The target in these notes is a SWIM-type domain-containing protein from Archaea, and the chain shown may be only one domain of it. SWIM domains are small zinc-binding modules.

The target's sequence: MPSKIVPRLKRARRINDEEISIQKLGENRIEAIIGDYHLVIDLENRIILHDCADWSRCIPQKRFCKHLGKLFLTLPKEKSIEILRKIFSEKPYWEFRPYAGF

The site that concerns us is a mixed surface. Helical residues A53, W55, S56, R57 and I59 lie on one part of it; strand residues Y37, H50, E95, F96, R97 and P98 form another; and the loops add D36, D51, C52 and the chain's tail, Y99, A100, G101 and F102. It therefore offers greasy and aromatic patches beside acidic D36, D51 and E95 and basic R57 and R97.

The binder is a nanobody, a single antibody domain that usually grips its target through three variable loops, the CDRs. Residues are numbered sequentially along each chain, not by an antibody scheme. No measurement of binding stands behind anything below: the structures and the effects of every mutation were computed. At each step, a mutation was made in the working design, meaning the best one so far.

The starting design: QVQLQESGGGLVQAGGSLRLSCVASGRTENIDLMVWFRQAPGKERKFVAAIFNGRPFYAESVKGRFTISRDNAKNTVHLQMNSLKPEDTAVYYCHSRDGRTREKYWGKGTQVTVSS

Here is the predicted structure of the unmutated complex.
Amino acid sequence: MPSKIVPRLKRARRINDEEISIQKLGENRIEAIIGDYHLVIDLENRIILHDCADWSRCIPQKRFCKHLGKLFLTLPKEKSIEILRKIFSEKPYWEFRPYAGF
Amino acid sequence: QVQLQESGGGLVQAGGSLRLSCVASGRTENIDLMVWFRQAPGKERKFVAAIFNGRPFYAESVKGRFTISRDNAKNTVHLQMNSLKPEDTAVYYCHSRDGRTREKYWGKGTQVTVSS
Repeated sequence: MPSKIVPRLKRARRINDEEISIQKLGENRIEAIIGDYHLVIDLENRIILHDCADWSRCIPQKRFCKHLGKLFLTLPKEKSIEILRKIFSEKPYWEFRPYAGF
Repeated sequence: QVQLQESGGGLVQAGGSLRLSCVASGRTENIDLMVWFRQAPGKERKFVAAIFNGRPFYAESVKGRFTISRDNAKNTVHLQMNSLKPEDTAVYYCHSRDGRTREKYWGKGTQVTVSS
């Protein structure tokens, strides 16, 4: 993945594979847990939900934290490329929000 | 270990205003996320506004009309709702999270009814 799309890629690679668990891998919704943090990609509504501390600074800039990087390194490569292409090409329509249980 | 109590709901005419409050009690020192959700009858609970690490965030449908604020001295979060519309009618829930333990807490909700 190009570092322009995932600017925290080096930090993402340092996250242990055992720390990430894919909870749902659906056509329109991906849910994962990374450590104690939750991450949701809602492709239908174009929403990314997450709750790590750095995420509060990422939201206004629509940038990815290292946990999003790790998710895309963990998903099947073709799925990651598909999702990243969609987010990048439609970025003004995507909304980043705090995860709060849904 | 944290209890949330909402207040300030009621019946109001369209175009009017309400101010909701959510008072947190118990072990509140590590709470890093306070969120307002709302649920209309027969619908899913929807995000309204949040304070996350001191930064406010809003659903698109409420931007410019609603303002979230936190009074840390009183462990209270407020939602100032202006220019209310009938589609704002819902039960409004307060939600919080302890940033250290990741435990999550919900209030019981407060009804807001906006009549035309």

The first step took L33, in the first CDR, and made it asparagine: L33N. The predicted outcome for binding was a decline, so the working design kept L33. The model placed neither version on the target with confidence, so there were no contacts to compare. What we can say is that a greasy side chain gave way to a polar one of similar size, and the loss of greasy character may have been what hurt.

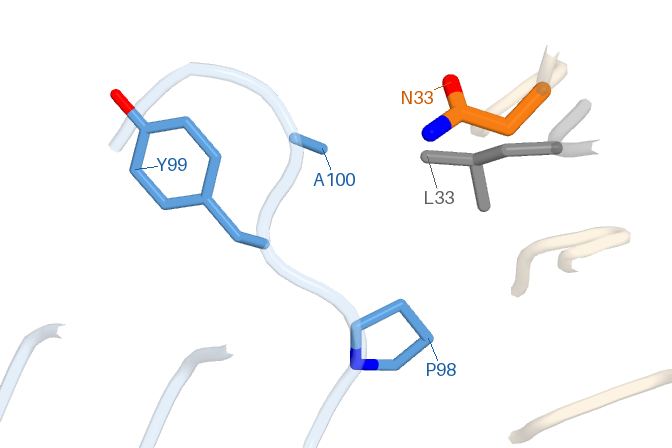
Close-up of L33N, with the old side chain gray, the new one orange, and the target's P98, Y99 and A100 blue. In every panel, a dashed line is a polar contact in that particular model; the text goes by what most predictions agree on, which may be fewer bonds.

The next step stayed at the same position with L33G. Under this mutation the predicted affinity moved downward, and L33 was retained again. Glycine has no side chain, so everything leucine could offer a partner was removed. Again there was no reliable placement before or after, so the likely reason, lost greasy bulk, rests on general chemistry and not on any contact seen.

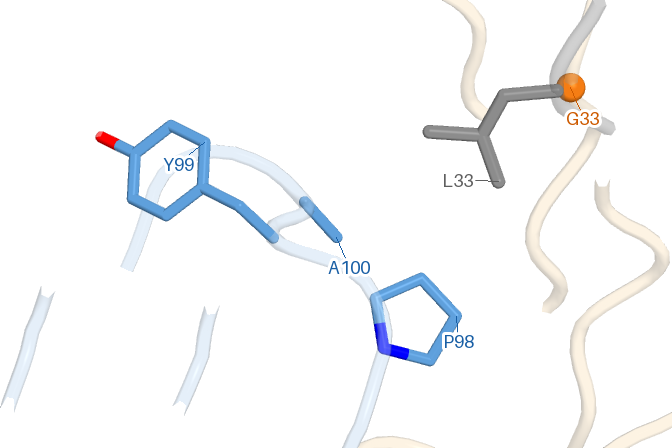
Close-up of L33G, showing the leucine it replaced and the target's P98, Y99 and A100.

Attention then moved to the second CDR, where F52 became serine: F52S. With it, binding was predicted to come out weaker than for the working design, which therefore kept F52. A large aromatic ring had been exchanged for a small polar group. The model still gave no dependable pose for either version, but the loss of a broad greasy surface is a reasonable suspect.

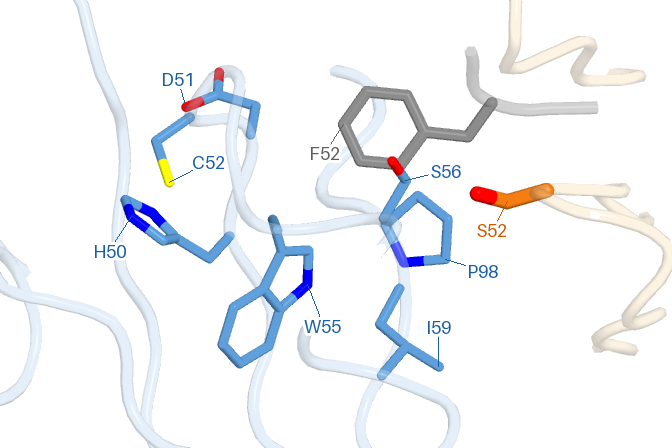
Close-up of F52S, with the target's H50, D51, C52, W55, S56, I59 and P98 drawn around it.

Further along the second CDR, Y58 was changed to serine: Y58S. This variant was predicted to bind the target more strongly than the working design, and it became the new working design. The earlier model had no trustworthy pose to compare with, and in the new one S58 made no lasting contact with the target. The contacts therefore do not explain the gain. They show only that the new side chain was not itself a point of grip.

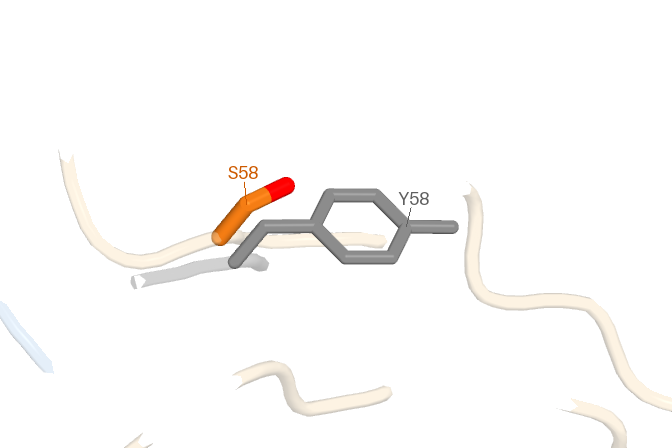
Close-up of Y58S, where no target residue lies close enough to be drawn.

Back in the first CDR, V35 was lengthened by one carbon: V35I. Introduced into the working design, it produced a predicted loss in binding, and V35 stayed. Valine had only brushed the target's A100. With isoleucine the model no longer settled on a confident placement. The two side chains are equally greasy, so the extra bulk is the natural suspect, though the contacts cannot confirm it.

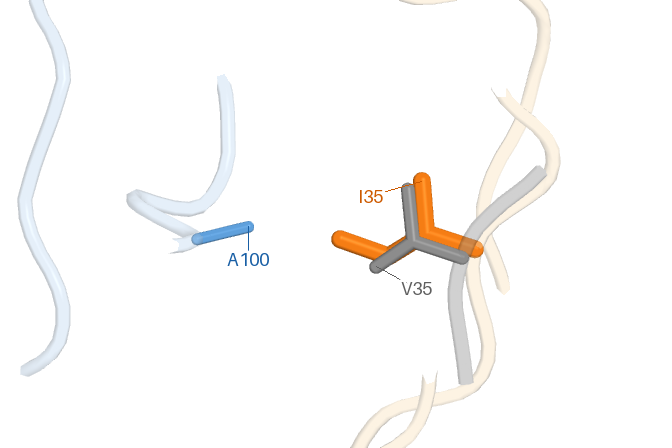
Close-up of V35I, with the target's A100 drawn.

The third CDR came next, with H95 changed to arginine: H95R. The predicted outcome for binding was a large improvement, and R95 was carried forward. Yet both side chains hydrogen-bonded to the backbone of the target's A100 and packed against that residue. Elsewhere, the binder's K104 came to rest on A100, while R102 lost its salt bridge with the target's D51. Nothing in that exchange accounts for so large a gain. Arginine is longer and more firmly charged than histidine, but how that helped is not visible here.

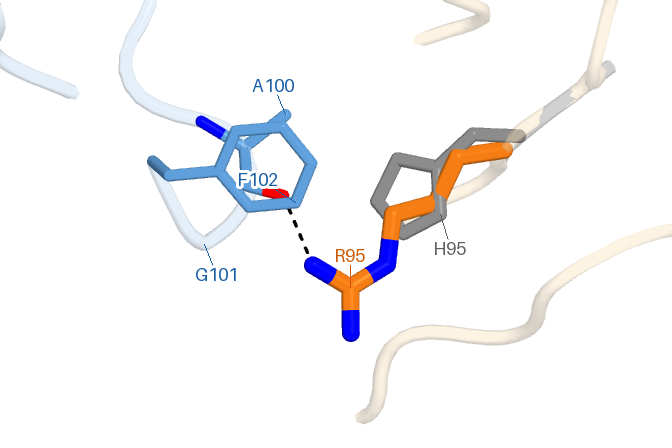
Close-up of H95R, with the target's A100, G101 and F102 drawn.

Still in the third CDR, K104 was replaced by methionine: K104M. The predicted affinity moved upward, and M104 joined the working design. Lysine had lain against A100 and G101 on the target's tail; methionine covered both and reached Y99 as well. The binder's R102 also regained its salt bridge with D51 and hydrogen-bonded to the backbone of D36. Against that, E60 lost a backbone hydrogen bond to E95, and R95 no longer packed on A100. An uncharged, flexible, greasy side chain probably suited this stretch of the tail better than a charged one.

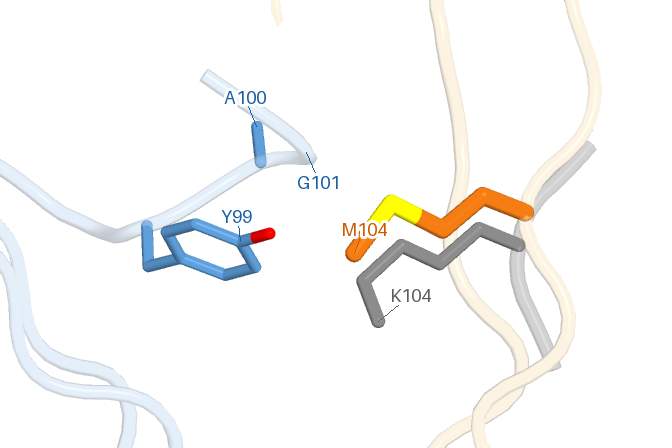
Close-up of K104M, with the target's Y99, A100 and G101 drawn.

The following step returned to the first CDR with L33V. Binding was predicted to come out weaker than for the working design, and L33 remained. By now the model placed the complex well enough to show what leucine did: it packed against the target's P98 and A100. Valine, which is shorter, merely grazed P98. R97 of the binder picked up a contact with D51, but E60 lost its packing on E95. The shortfall in greasy reach is the likeliest reason.

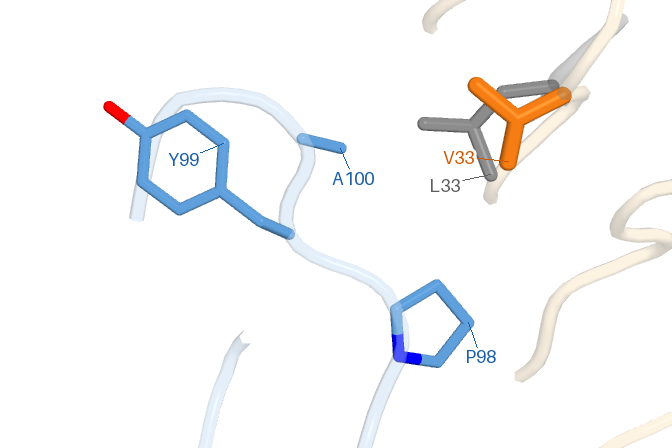
Close-up of L33V, with the target's P98, Y99 and A100 drawn.

In the second CDR, F57 then gained a hydroxyl group: F57Y. This variant was predicted to bind about as strongly as the working design, which kept F57. Phenylalanine had packed on the target's S56, I59 and P60. Tyrosine held S56 and I59, let go of P60, and added a hydrogen bond from its side chain to the backbone of S56. The new polar contact and the lost greasy one may simply have offset each other.

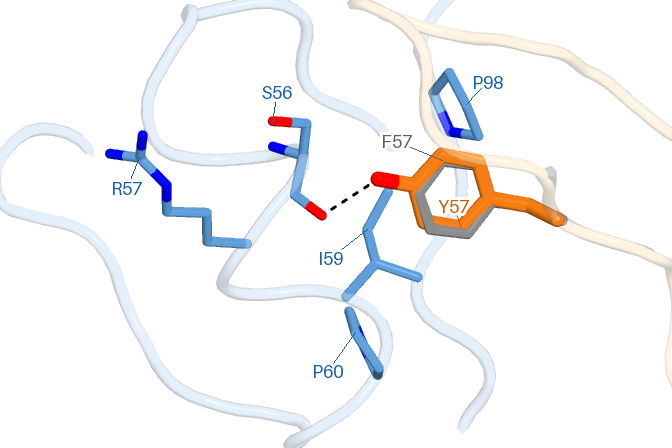
Close-up of F57Y, with the target's S56, R57, I59, P60 and P98 drawn.

L33 was revisited, this time with an aromatic: L33Y. Introduced into the working design, it produced a large predicted loss in binding, so leucine stayed. On paper tyrosine did more, packing on P98, Y99 and A100 and hydrogen-bonding to the backbone of Y99. The only listed cost was E60's packing on E95. The contacts do not explain the result, although a side chain this much larger may have fitted poorly. A longer list of contacts is not always a better interface.

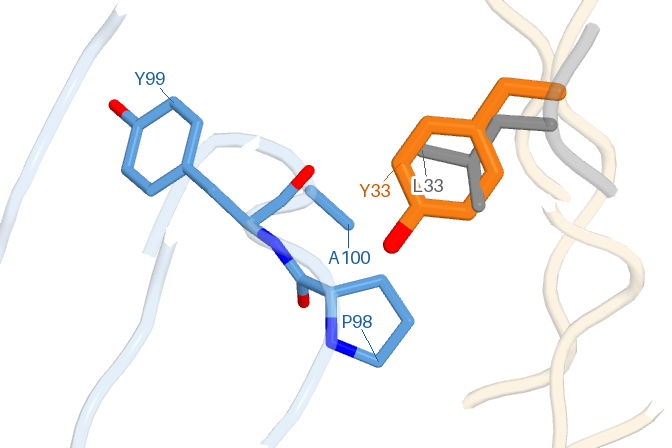
Close-up of L33Y, with the target's P98, Y99 and A100 drawn.

The third CDR was taken up again with R95Y. The predicted outcome for binding was a steep decline, and R95 was kept. Arginine's side chain had hydrogen-bonded to the backbone of A100; tyrosine only packed against that residue. The surroundings shifted too: M104 lost its hold on A100 and G101, and R102 no longer packed on D36, while E60 regained its backbone hydrogen bond to E95. Losing the polar link to the tail is a plausible cause, with the disturbed neighbors perhaps adding to it.

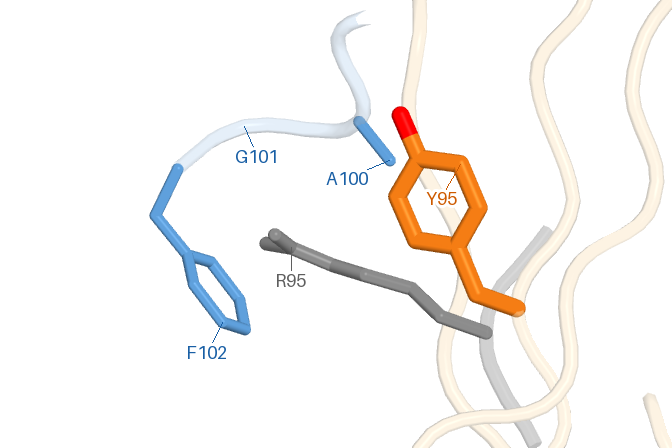
Close-up of R95Y, with the target's A100, G101 and F102 drawn.

Next, R55 in the second CDR became leucine: R55L. The predicted affinity did not move appreciably, and the working design kept R55. The arginine had packed on S56 and R57 of the target, which put two positive charges close together. Leucine touched only S56. It gave up some contact but also removed the like-charge pairing, and those two effects may have roughly cancelled.

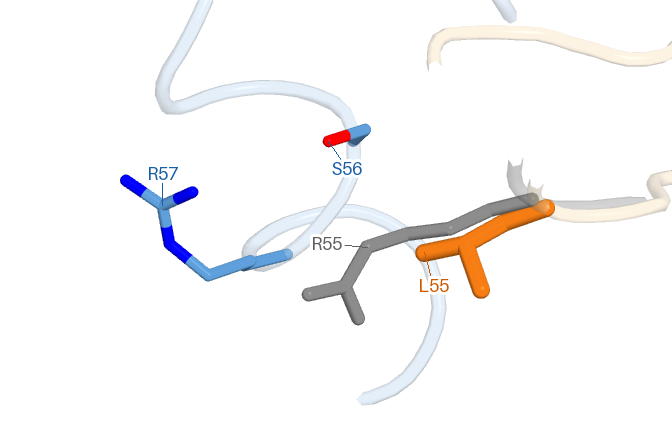
Close-up of R55L, with the target's S56 and R57 drawn.

The step after that tested R102 in the third CDR, with R102I. Binding was predicted to come out weaker than for the working design, so R102 remained. This arginine had done several jobs at once: a salt bridge with D51, a side-chain hydrogen bond to the backbone of D36, and packing on D36 and Y37. Isoleucine barely reached D36. E60 regained its backbone hydrogen bond to E95, evidently without making up the difference. An uncharged side chain cannot answer an acidic patch, which fits the loss.

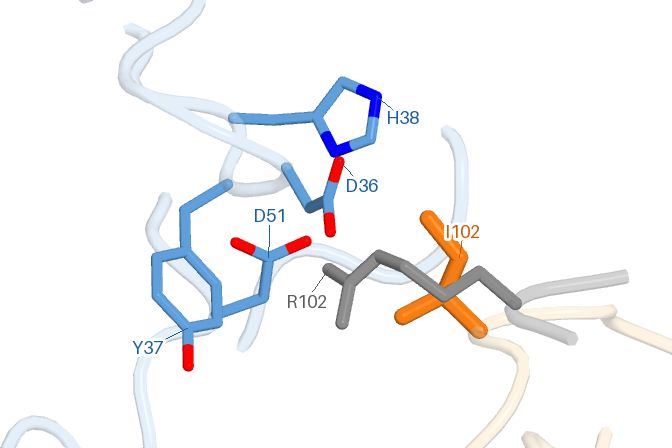
Close-up of R102I, with the target's D36, Y37, H38 and D51 drawn.

The same residue was then made threonine: R102T. This variant was predicted to bind less strongly than the working design, and the arginine stayed once more. Threonine is polar, but it is short and uncharged, and it kept no lasting contact with the target. E60's packing on E95 went as well. Taken with the isoleucine result, this suggests that neither greasiness nor modest polarity replaces arginine's reach and charge here.

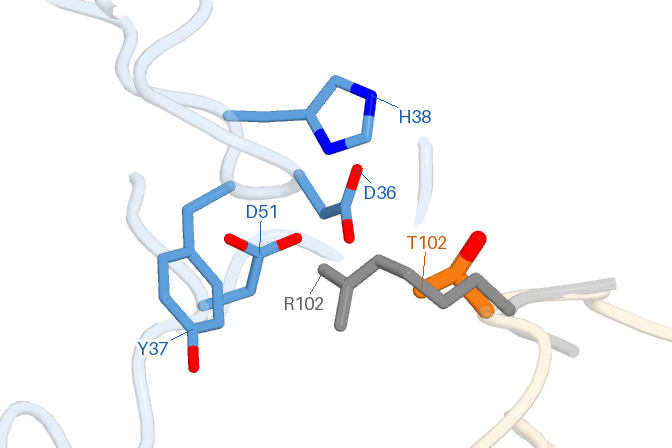
Close-up of R102T, with the target's D36, Y37, H38 and D51 drawn.

F52 in the second CDR was next changed to asparagine: F52N. Introduced into the working design, it produced a large predicted loss in binding, and F52 was retained. The phenylalanine had packed on D51, W55, S56 and P98, while asparagine kept only S56. Around it, R97 lost its salt bridge with D51, and R102 exchanged its hydrogen bond to the backbone of D36 for one to the backbone of D51. F57 swapped P60 for P98. The missing aromatic surface is the simplest explanation, and it agrees with the serine result.

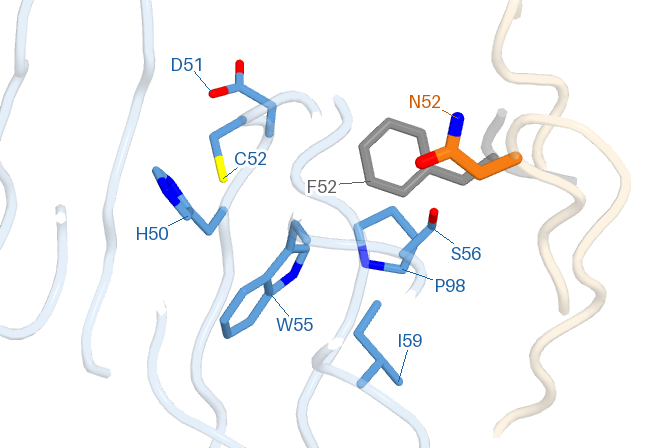
Close-up of F52N, with the target's H50, D51, C52, W55, S56, I59 and P98 drawn.

At the start of the second CDR, A50 became proline: A50P. The predicted outcome for binding was no real change, and A50 was left in place. Alanine had just touched the target's P98, and proline packed on it more fully. That small extra greasy contact apparently counted for little.

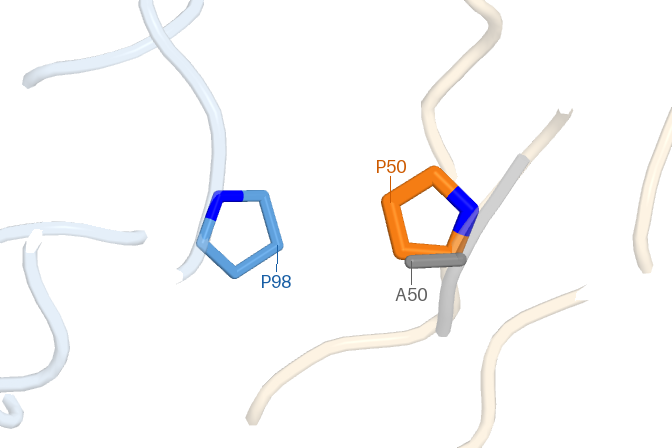
Close-up of A50P, with the target's P98 drawn.

F57 was then exchanged for a branched, non-aromatic residue: F57I. The predicted affinity moved upward, and I57 entered the working design. The phenylalanine had packed on S56, I59 and P60; isoleucine packed on I59 and P98. Nearby, F52 added a contact with I59, E60 regained its backbone hydrogen bond to E95, and R97's side chain hydrogen-bonded to the backbone of D51. A more compact greasy side chain may have let its neighbors sit closer, though the contacts cannot prove it.

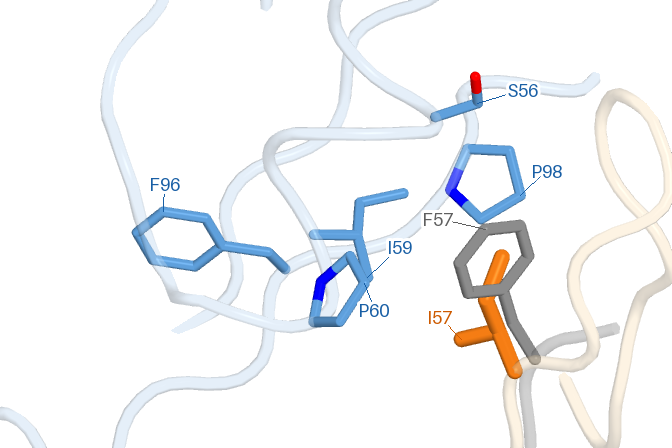
Close-up of F57I, with the target's S56, I59, P60, F96 and P98 drawn.

One more change was made at position 33: L33K. With it, binding was predicted to come out far weaker than for the working design, and L33 was kept. Leucine had been packing on P98; with lysine, the model lost its confident placement altogether. Putting a positive charge where a greasy side chain had met a proline is the probable fault.

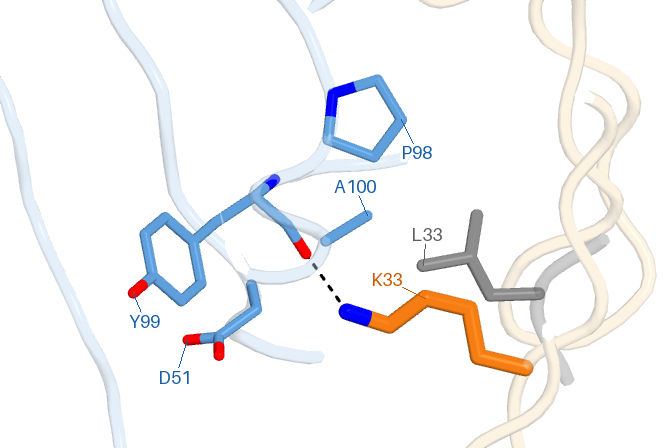
Close-up of L33K, with the target's D51, P98, Y99 and A100 drawn.

That was the last step, so the best design overall is the one that carries Y58S/H95R/K104M/F57I. It was predicted to bind far more strongly than the starting design, and its modelled interface is a confident one.

The final design: QVQLQESGGGLVQAGGSLRLSCVASGRTENIDLMVWFRQAPGKERKFVAAIFNGRPISAESVKGRFTISRDNAKNTVHLQMNSLKPEDTAVYYCRSRDGRTREMYWGKGTQVTVSS

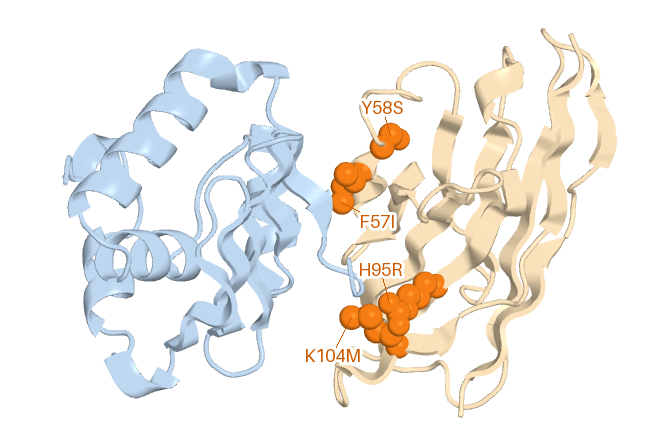
The whole final complex, with the target pale blue, the binder pale orange, and the side chains that differ from the starting design shown as orange spheres.

What, then, does this target want from a binder? The predictions favor a greasy center flanked by positive charge. At position 33 they favor leucine: smaller, polar, charged and aromatic replacements all fared worse. Position 52 wants a broad aromatic, since phenylalanine covers D51, W55, S56, I59 and P98, and small polar side chains lost out. At 57, compact isoleucine was favored over phenylalanine, with tyrosine no better than phenylalanine.

Facing the target's acidic residues, arginine at 102 is worth keeping, because it pairs with D51 and reaches the backbone of D36. R97 also pairs with D51, but it was never varied, so its value is inferred from contacts alone. Along the tail, the predictions favor arginine at 95, bonded to the backbone of A100, and methionine at 104, lying on A100 and G101. Framework residues F37, R45, F47 and W106 also touch the tail or the nearby strand, and they too went untested.

Some positions are more forgiving. Alanine and proline were equivalent at 50, as were arginine and leucine at 55. Serine was favored over tyrosine at 58 for reasons the contacts do not reveal. The things to avoid are polar or charged groups at 33, small polar ones at 52, extra bulk at 35, and the loss of arginine at 95 or 102. E60 deserves a closer look: its backbone bonds to E95, yet its own negative charge sits close to that residue's.